A binder for this site on the DUF2695 domain-containing protein from Planctomycetota faced a mixed chemical problem. Its helices and loops set aromatic and aliphatic side chains, which favor burial, beside charged and polar groups, which are costly to bury without a partner.

Target sequence: MSDPKADARAKLGLSADQFKSLRAFLDGSSFKIKPVCDHSHTRTEEWAGRMGLDMEALVDVLKSMGGACDCKVLAQVTPDKFGW

Starting nanobody sequence: QVQLQESGGGLVQAGGSLRLSCAASGRISAAILVGWFRQAPGTEREFVAAIGTYRGTTYYADSVKGRFTISIDKAKNTVYLQMNSLKPEDTAVYYCAADELTPDGNLEVYWGQGTQVTVSS

Modelled complex:
Amino acid sequence: MSDPKADARAKLGLSADQFKSLRAFLDGSSFKIKPVCDHSHTRTEEWAGRMGLDMEALVDVLKSMGGACDCKVLAQVTPDKFGW
Amino acid sequence: QVQLQESGGGLVQAGGSLRLSCAASGRISAAILVGWFRQAPGTEREFVAAIGTYRGTTYYADSVKGRFTISIDKAKNTVYLQMNSLKPEDTAVYYCAADELTPDGNLEVYWGQGTQVTVSS
Repeated sequence: MSDPKADARAKLGLSADQFKSLRAFLDGSSFKIKPVCDHSHTRTEEWAGRMGLDMEALVDVLKSMGGACDCKVLAQVTPDKFGW
Repeated sequence: QVQLQESGGGLVQAGGSLRLSCAASGRISAAILVGWFRQAPGTEREFVAAIGTYRGTTYYADSVKGRFTISIDKAKNTVYLQMNSLKPEDTAVYYCAADELTPDGNLEVYWGQGTQVTVSS
């Protein structure tokens, strides 16, 4: 019997803590830089690079979940999709 | 945890240049962003510039675009702010800042002690 949230977690490939920190970084709250959508994954890629992750694989997965850019990752790739 | 120390502040005439340095005691790459904020008396601390430690992506406040350049030297564990075409309005204490991932998945900002920049007319 498949568990859609477990399948989503496996596809994402991040821990709950990693996902939380990605969202905090994208939200811009750490440096108080107001987020401006530039229709890219530039901020996601900076975060992924710092974490030593495969950024192409991560960006591809996020796109498949509705995260077409950094602002869409925040809006569409939400914790409830993973049971978090 | 990263400890940050600024240097390079001073007195300069309008139109002049200064270069600020921010030396980190730990690995600067432990932060995702490193940057500069400034605060003039009676105002809130405001963002100036930041640079990503992995890709070097830069971010600037509108008031400094075209005049200030942020850069990073990872081998020296140091971030620089080149300030050109300085104006009296740039007078402030400049603070280096870094974010760092906490064990519980949050980002926290660490601050230096500040360096005074004074631009005379």

Residues are numbered sequentially along each chain, without an antibody numbering scheme, and mutations always refer to the binder. All structures were computed, and every outcome came from comparing predicted interfaces rather than from measurement.

The first trial changed Asp99 to Trp in CDR3, where the aspartate hydrogen-bonded to the target's Ser30 and lay against its Phe31. With this mutation in the running best, predicted binding was essentially unchanged. Tryptophan kept the Phe31 contact but lost the hydrogen bond, and the binder's Ala50 and Ala97 lost contact with that ring. The larger surface may have merely offset these losses.

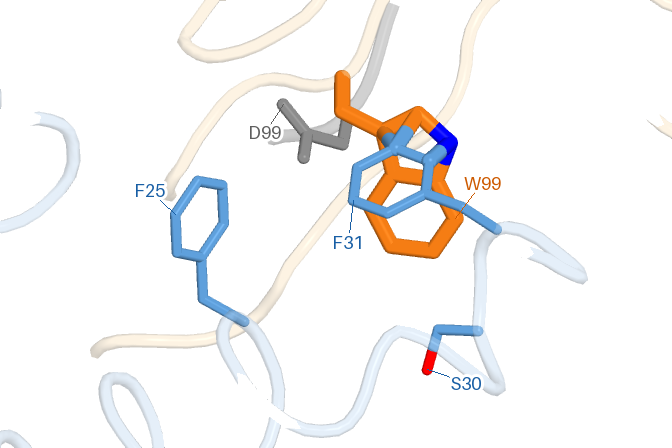
Asp99 to Trp beside the target's Phe25, Ser30 and Phe31, with the old side chain gray, the new one orange and target residues blue. Dashes in these pictures mark polar contacts in a single prediction; the description keeps to bonds found in a majority of the models.

The next trial combined Gly56 to Ala and Tyr59 to Val in CDR2, where the old residues only grazed the target's Glu46 and Arg43, respectively. What the pair produced was unaltered predicted binding. Alanine still grazed Glu46 and valine brushed the target's Ile33, suggesting that neither position bore much load.

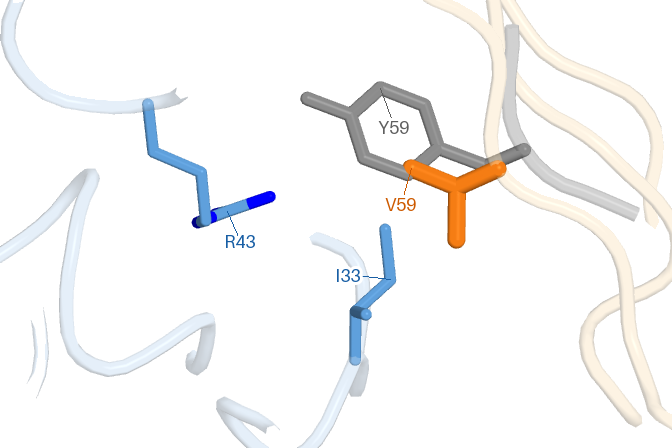
Tyr59 to Val near the target's Ile33 and Arg43.

Val34 to Pro altered a CDR1 residue in marginal contact with the target's Phe31. Scoring placed it far below the running best, and the model could not settle on a binding arrangement. Proline restricts the backbone and lacks an amide hydrogen, so it may have distorted the strand supporting CDR1.

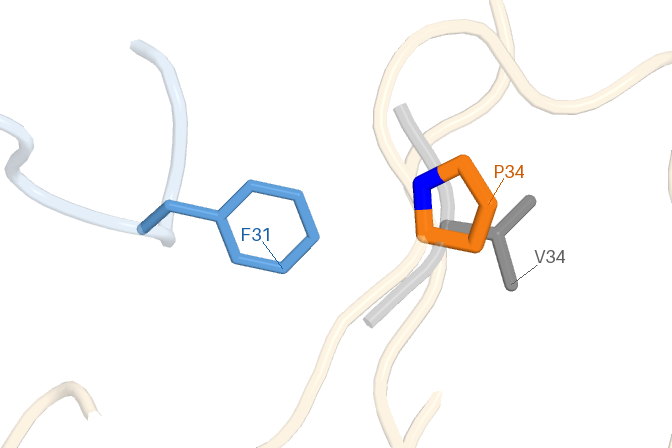
Val34 to Pro near the target's Phe31.

In CDR3, Leu101 rested against the target's Met51. Leu101 to Ile gave a better predicted binder, which became the running best. Isoleucine lay against the target's Ser21 instead. Branching closer to the backbone may have suited the loop's shape, though the contacts alone did not explain the gain.

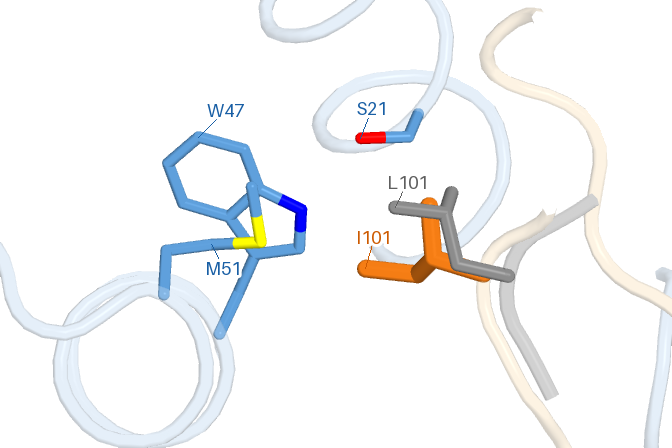
Leu101 to Ile among the target's Ser21, Trp47 and Met51.

Gly52 to Leu added a side chain in CDR2 where glycine just reached the target's Glu46. The modelled interface was plausibly far less stable, and no reliable arrangement emerged. The neighboring binder residues 53 to 55 made backbone hydrogen bonds to Glu46, a close approach that probably left little room for leucine.

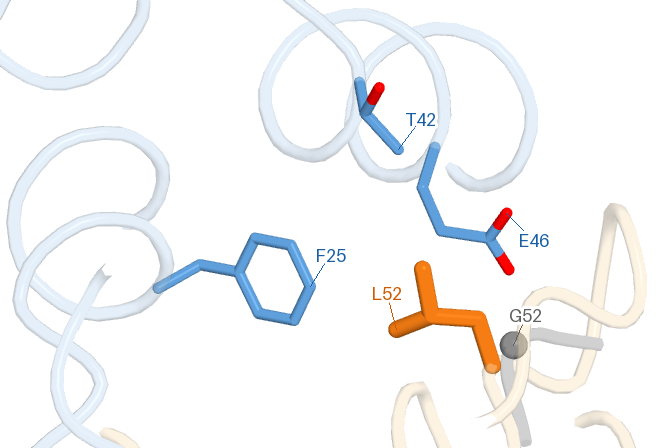
Gly52 to Leu near the target's Phe25, Thr42 and Glu46.

Leu33 to Val in CDR1 came with Gly105 to Asn in CDR3. Leucine lay against the target's Phe25 and Phe31, while glycine shared a backbone-to-backbone hydrogen bond with its Ser21. Upon these mutations, the complex was predicted to form far less readily, with no dependable placement of the binder. Valine may have been too short, or asparagine may have strained the loop; the trial could not separate them.

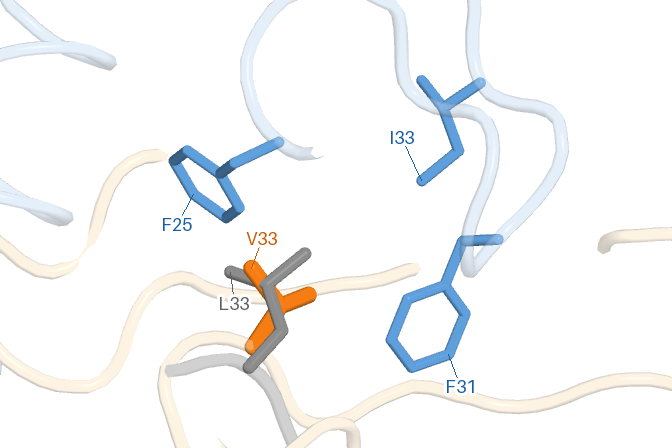
Leu33 to Val near the target's Phe25, Phe31 and Ile33.

The binder's Ser29, in CDR1, by then only skimmed the target's Arg50. When Ser29 to Asp was introduced, predicted binding stayed about the same. Aspartate remained just as peripheral and formed no salt bridge, a reminder that opposite charges also need suitable geometry to pair.

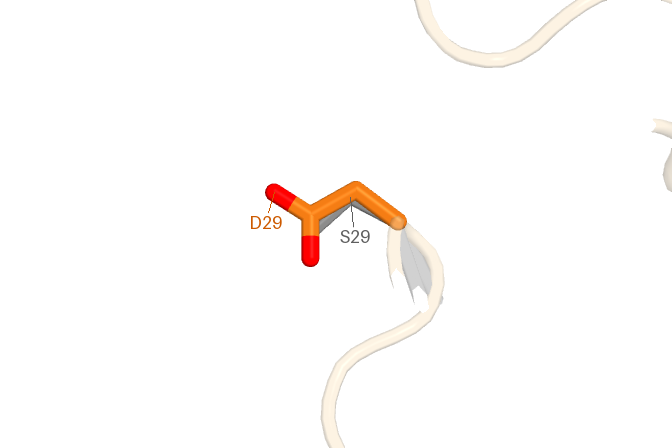
The binder's Ser29 to Asp, with no target residue close enough to be drawn.

Ala31 to Ile in CDR1 was paired with Arg55 to Lys in CDR2. Alanine brushed the target's Arg50, while arginine lay along its Glu45 and Glu46, with a salt bridge to the former and a backbone hydrogen bond to the latter. What they produced was tighter predicted binding, and both were carried forward. Lysine preserved arginine's contacts. Arg50 gained hydrogen bonds from the binder's Ile31 backbone and Thr53 while losing one from Ala30, and the binder's Ile101 moved from the target's Ser21 to Met51. Better engagement of Arg50 may explain the gain, but neither mutation could be credited alone.

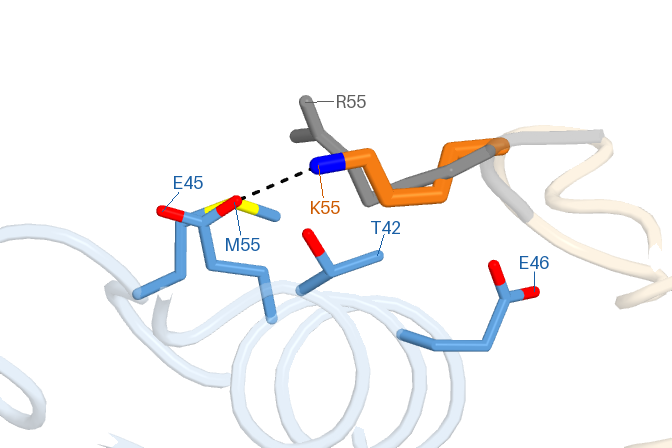
Arg55 to Lys beside the target's Thr42, Glu45, Glu46 and Met55.

Ile28 to Thr and Tyr54 to Leu followed together. Ile28, in CDR1, had no consistent target contact; Tyr54, in CDR2, covered the target's Gly49 and Met55 and made a backbone hydrogen bond to its Glu46. Scoring put the pair below the running best. Threonine stayed out of contact, while leucine kept the bond and touched Glu46 and Gly49 but missed Met55. The ring's reach may have mattered, although contacts with the target's Lys20 and Thr42 also changed.

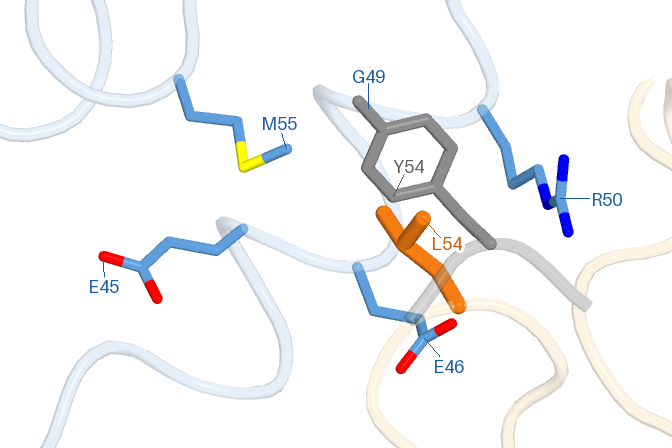
Tyr54 to Leu near the target's Glu46, Gly49, Arg50 and Met55.

Gly52 to Leu was then combined with Asp99 to Leu. Glycine skirted the target's Glu46, and aspartate bonded to its Ser30 and touched its Phe31. The prediction: a far worse binder. Leu52 pressed against Glu46, Leu99 touched the target's Phe25 and Phe31 without bonding to Ser30, and the binder's Leu33 lost Phe25. Leu52 had been damaging alone, so it could account for the decline, leaving the effect of Leu99 unknown.

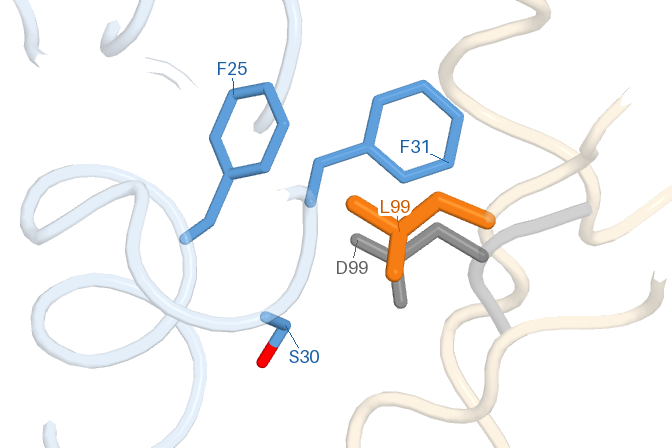
Asp99 to Leu beside the target's Phe25, Ser30 and Phe31.

Leu33 to Glu placed a charge in CDR1 where leucine lay against the target's Phe25 and Phe31. The modelled interface was plausibly more stable, and this design became the running best. Glutamate retained both ring contacts and added a hydrogen bond to the target's Ser29 and a salt bridge to its Arg43. Its methylenes apparently served the rings while its carboxylate reached polar partners. The binder's Asp99 also gained a bond to the target's Ser30 backbone.

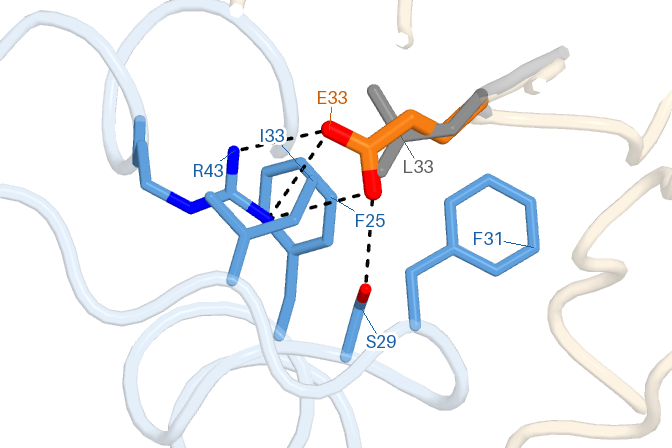
Leu33 to Glu among the target's Phe25, Ser29, Phe31 and Arg43.

Ile32 to Thr changed the adjacent CDR1 residue, which nestled among the target's Phe25, Glu46, Trp47 and Arg50. Upon this mutation, the complex was predicted to form far less readily. Threonine kept Phe25 and Arg50 but lost Glu46 and Trp47, and hydrogen bonds from the binder's Thr53 and Asp99 were lost too. A smaller, polar side chain probably underfilled this largely hydrophobic pocket.

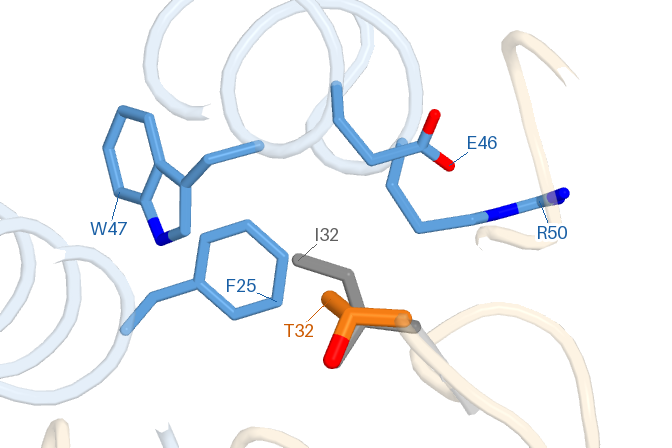
Ile32 to Thr among the target's Phe25, Glu46, Trp47 and Arg50.

Glu33 to Leu was tried with Tyr54 to Phe. Glutamate touched the target's Phe25 and Phe31 and bonded to its Ser29 and Arg43; tyrosine covered its Gly49 and Met55, with a backbone bond to Glu46. When both were introduced, predicted binding weakened. Phenylalanine kept tyrosine's contacts and added the target's Arg50, whereas leucine retained only the rings. Given the earlier single mutation at position 33, losing the carboxylate was the likelier cause.

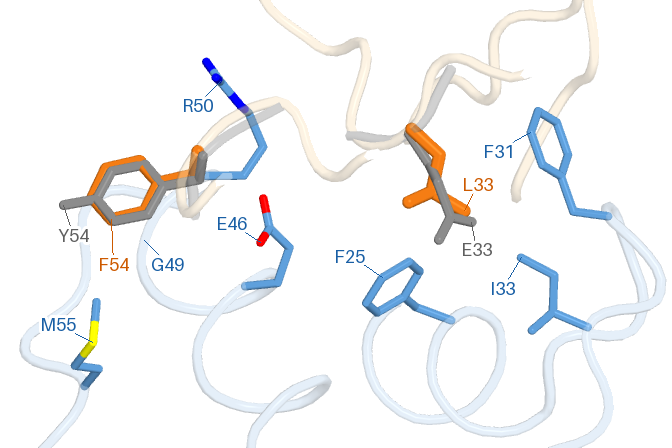
Tyr54 to Phe and Glu33 to Leu, with the target's Phe25, Phe31, Gly49 and Met55 among the residues drawn.

Gly52 to Leu was next made alone in the design carrying Glu33, where glycine still lightly touched the target's Glu46. What it produced was far weaker predicted binding. Leucine contacted the target's Phe25 and Glu46, but the binder's Glu33 lost its bond to the target's Ser29, and other contacts with the target's Phe31 and Arg50 disappeared. The added bulk seemingly pushed neighboring residues out of position.

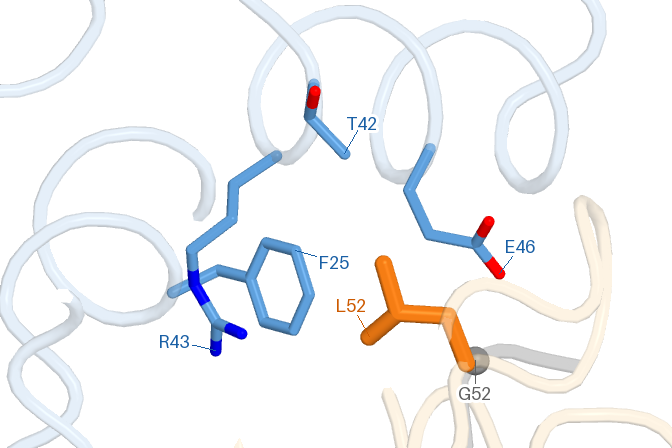
Gly52 to Leu among the target's Phe25, Thr42, Arg43 and Glu46.

Ala50 to Asp replaced a CDR2 methyl group that sat against the target's Phe31. Scoring placed it far below the running best. Aspartate only brushed the target's Phe31 and Ile33, and the binder's Glu33 again lost its bond to the target's Ser29. Unlike Glu33, this carboxylate found no polar partner, so burying it was probably costly.

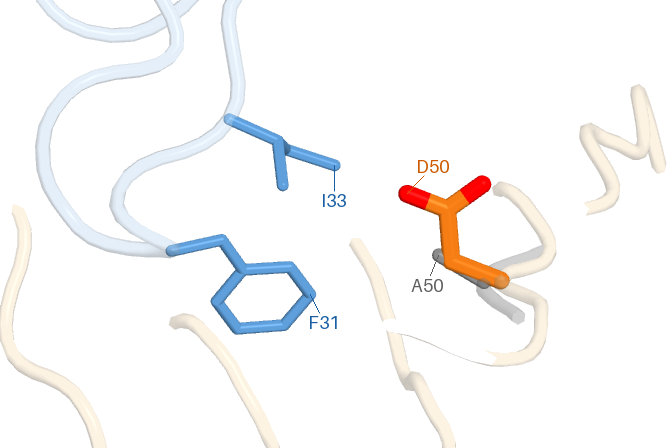
Ala50 to Asp near the target's Phe31 and Ile33.

Asp104 to Ser and Glu108 to His removed acids from CDR3; the former grazed the target's Asp17 and Lys20, the latter its Ser30. The prediction: a worse binder. Both replacements stayed peripheral, but the binder's Gly105 lost its backbone bond to the target's Ser21. That bond had also vanished in trials with unchanged outcomes, so the contacts did not fully explain this decline.

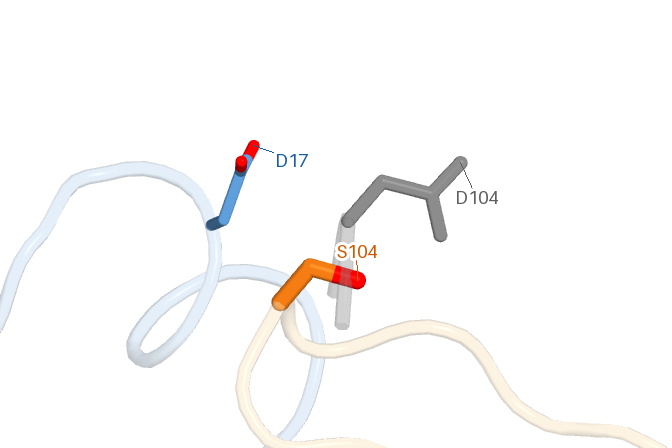
Asp104 to Ser near the target's Asp17.

Gly56 to Leu enlarged a CDR2 residue that just reached the target's Glu46. The modelled interface was plausibly as stable as before. Leucine made only the same faint contact, suggesting that side chains here, like the earlier alanine, pointed toward solvent.

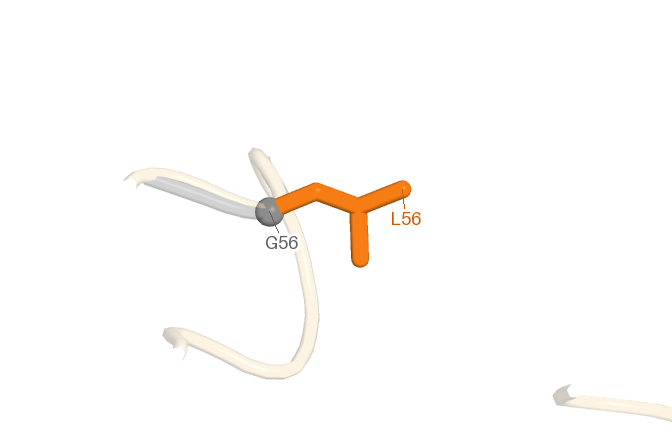
Gly56 to Leu, with no target residue close enough to be drawn.

The best design overall carried Ala31 to Ile, Leu33 to Glu, Arg55 to Lys and Leu101 to Ile. It was predicted to bind far better than the starting nanobody, with a confidently modelled interface.

Final sequence: QVQLQESGGGLVQAGGSLRLSCAASGRISAIIEVGWFRQAPGTEREFVAAIGTYKGTTYYADSVKGRFTISIDKAKNTVYLQMNSLKPEDTAVYYCAADEITPDGNLEVYWGQGTQVTVSS

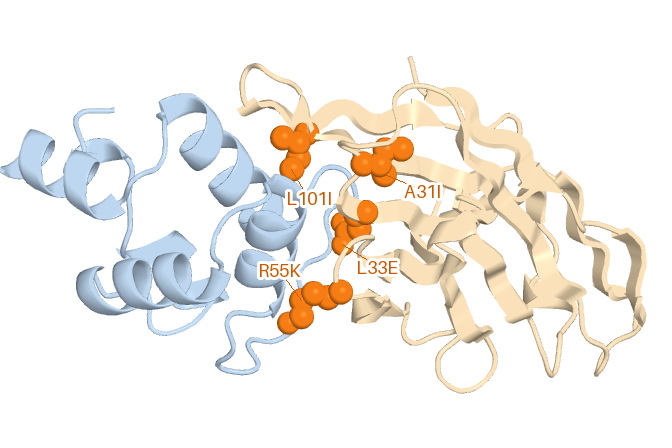
The final complex, with the target pale blue, the binder pale orange and side chains differing from the start as orange spheres.

The predictions favored a binder that covered this target's aromatic residues while satisfying the polar groups around them. Binder position 32 needed a hydrophobe such as isoleucine against the target's Phe25 and Trp47. Position 33 did best with glutamate, spanning the target's Phe25 and Phe31 to reach its Ser29 and Arg43. Small, nonpolar Ala50 suited the target's Phe31, and Gly52 apparently let the backbone of binder residues 53 to 55 approach the target's Glu46. Less certainly, the models favored an aromatic ring at 54 and a positive side chain at 55, facing the target's Met55 and Glu45, respectively. They also preferred Ile31, tested only with Lys55, and isoleucine over leucine at 101.

The predictions argued against bulk at binder position 52, proline at 34, a small polar residue at 32, an unpartnered acid at 50, and replacing the acids at 104 and 108 together. Positions 29, 56 and 59 tolerated the substitutions tried but gained nothing from them.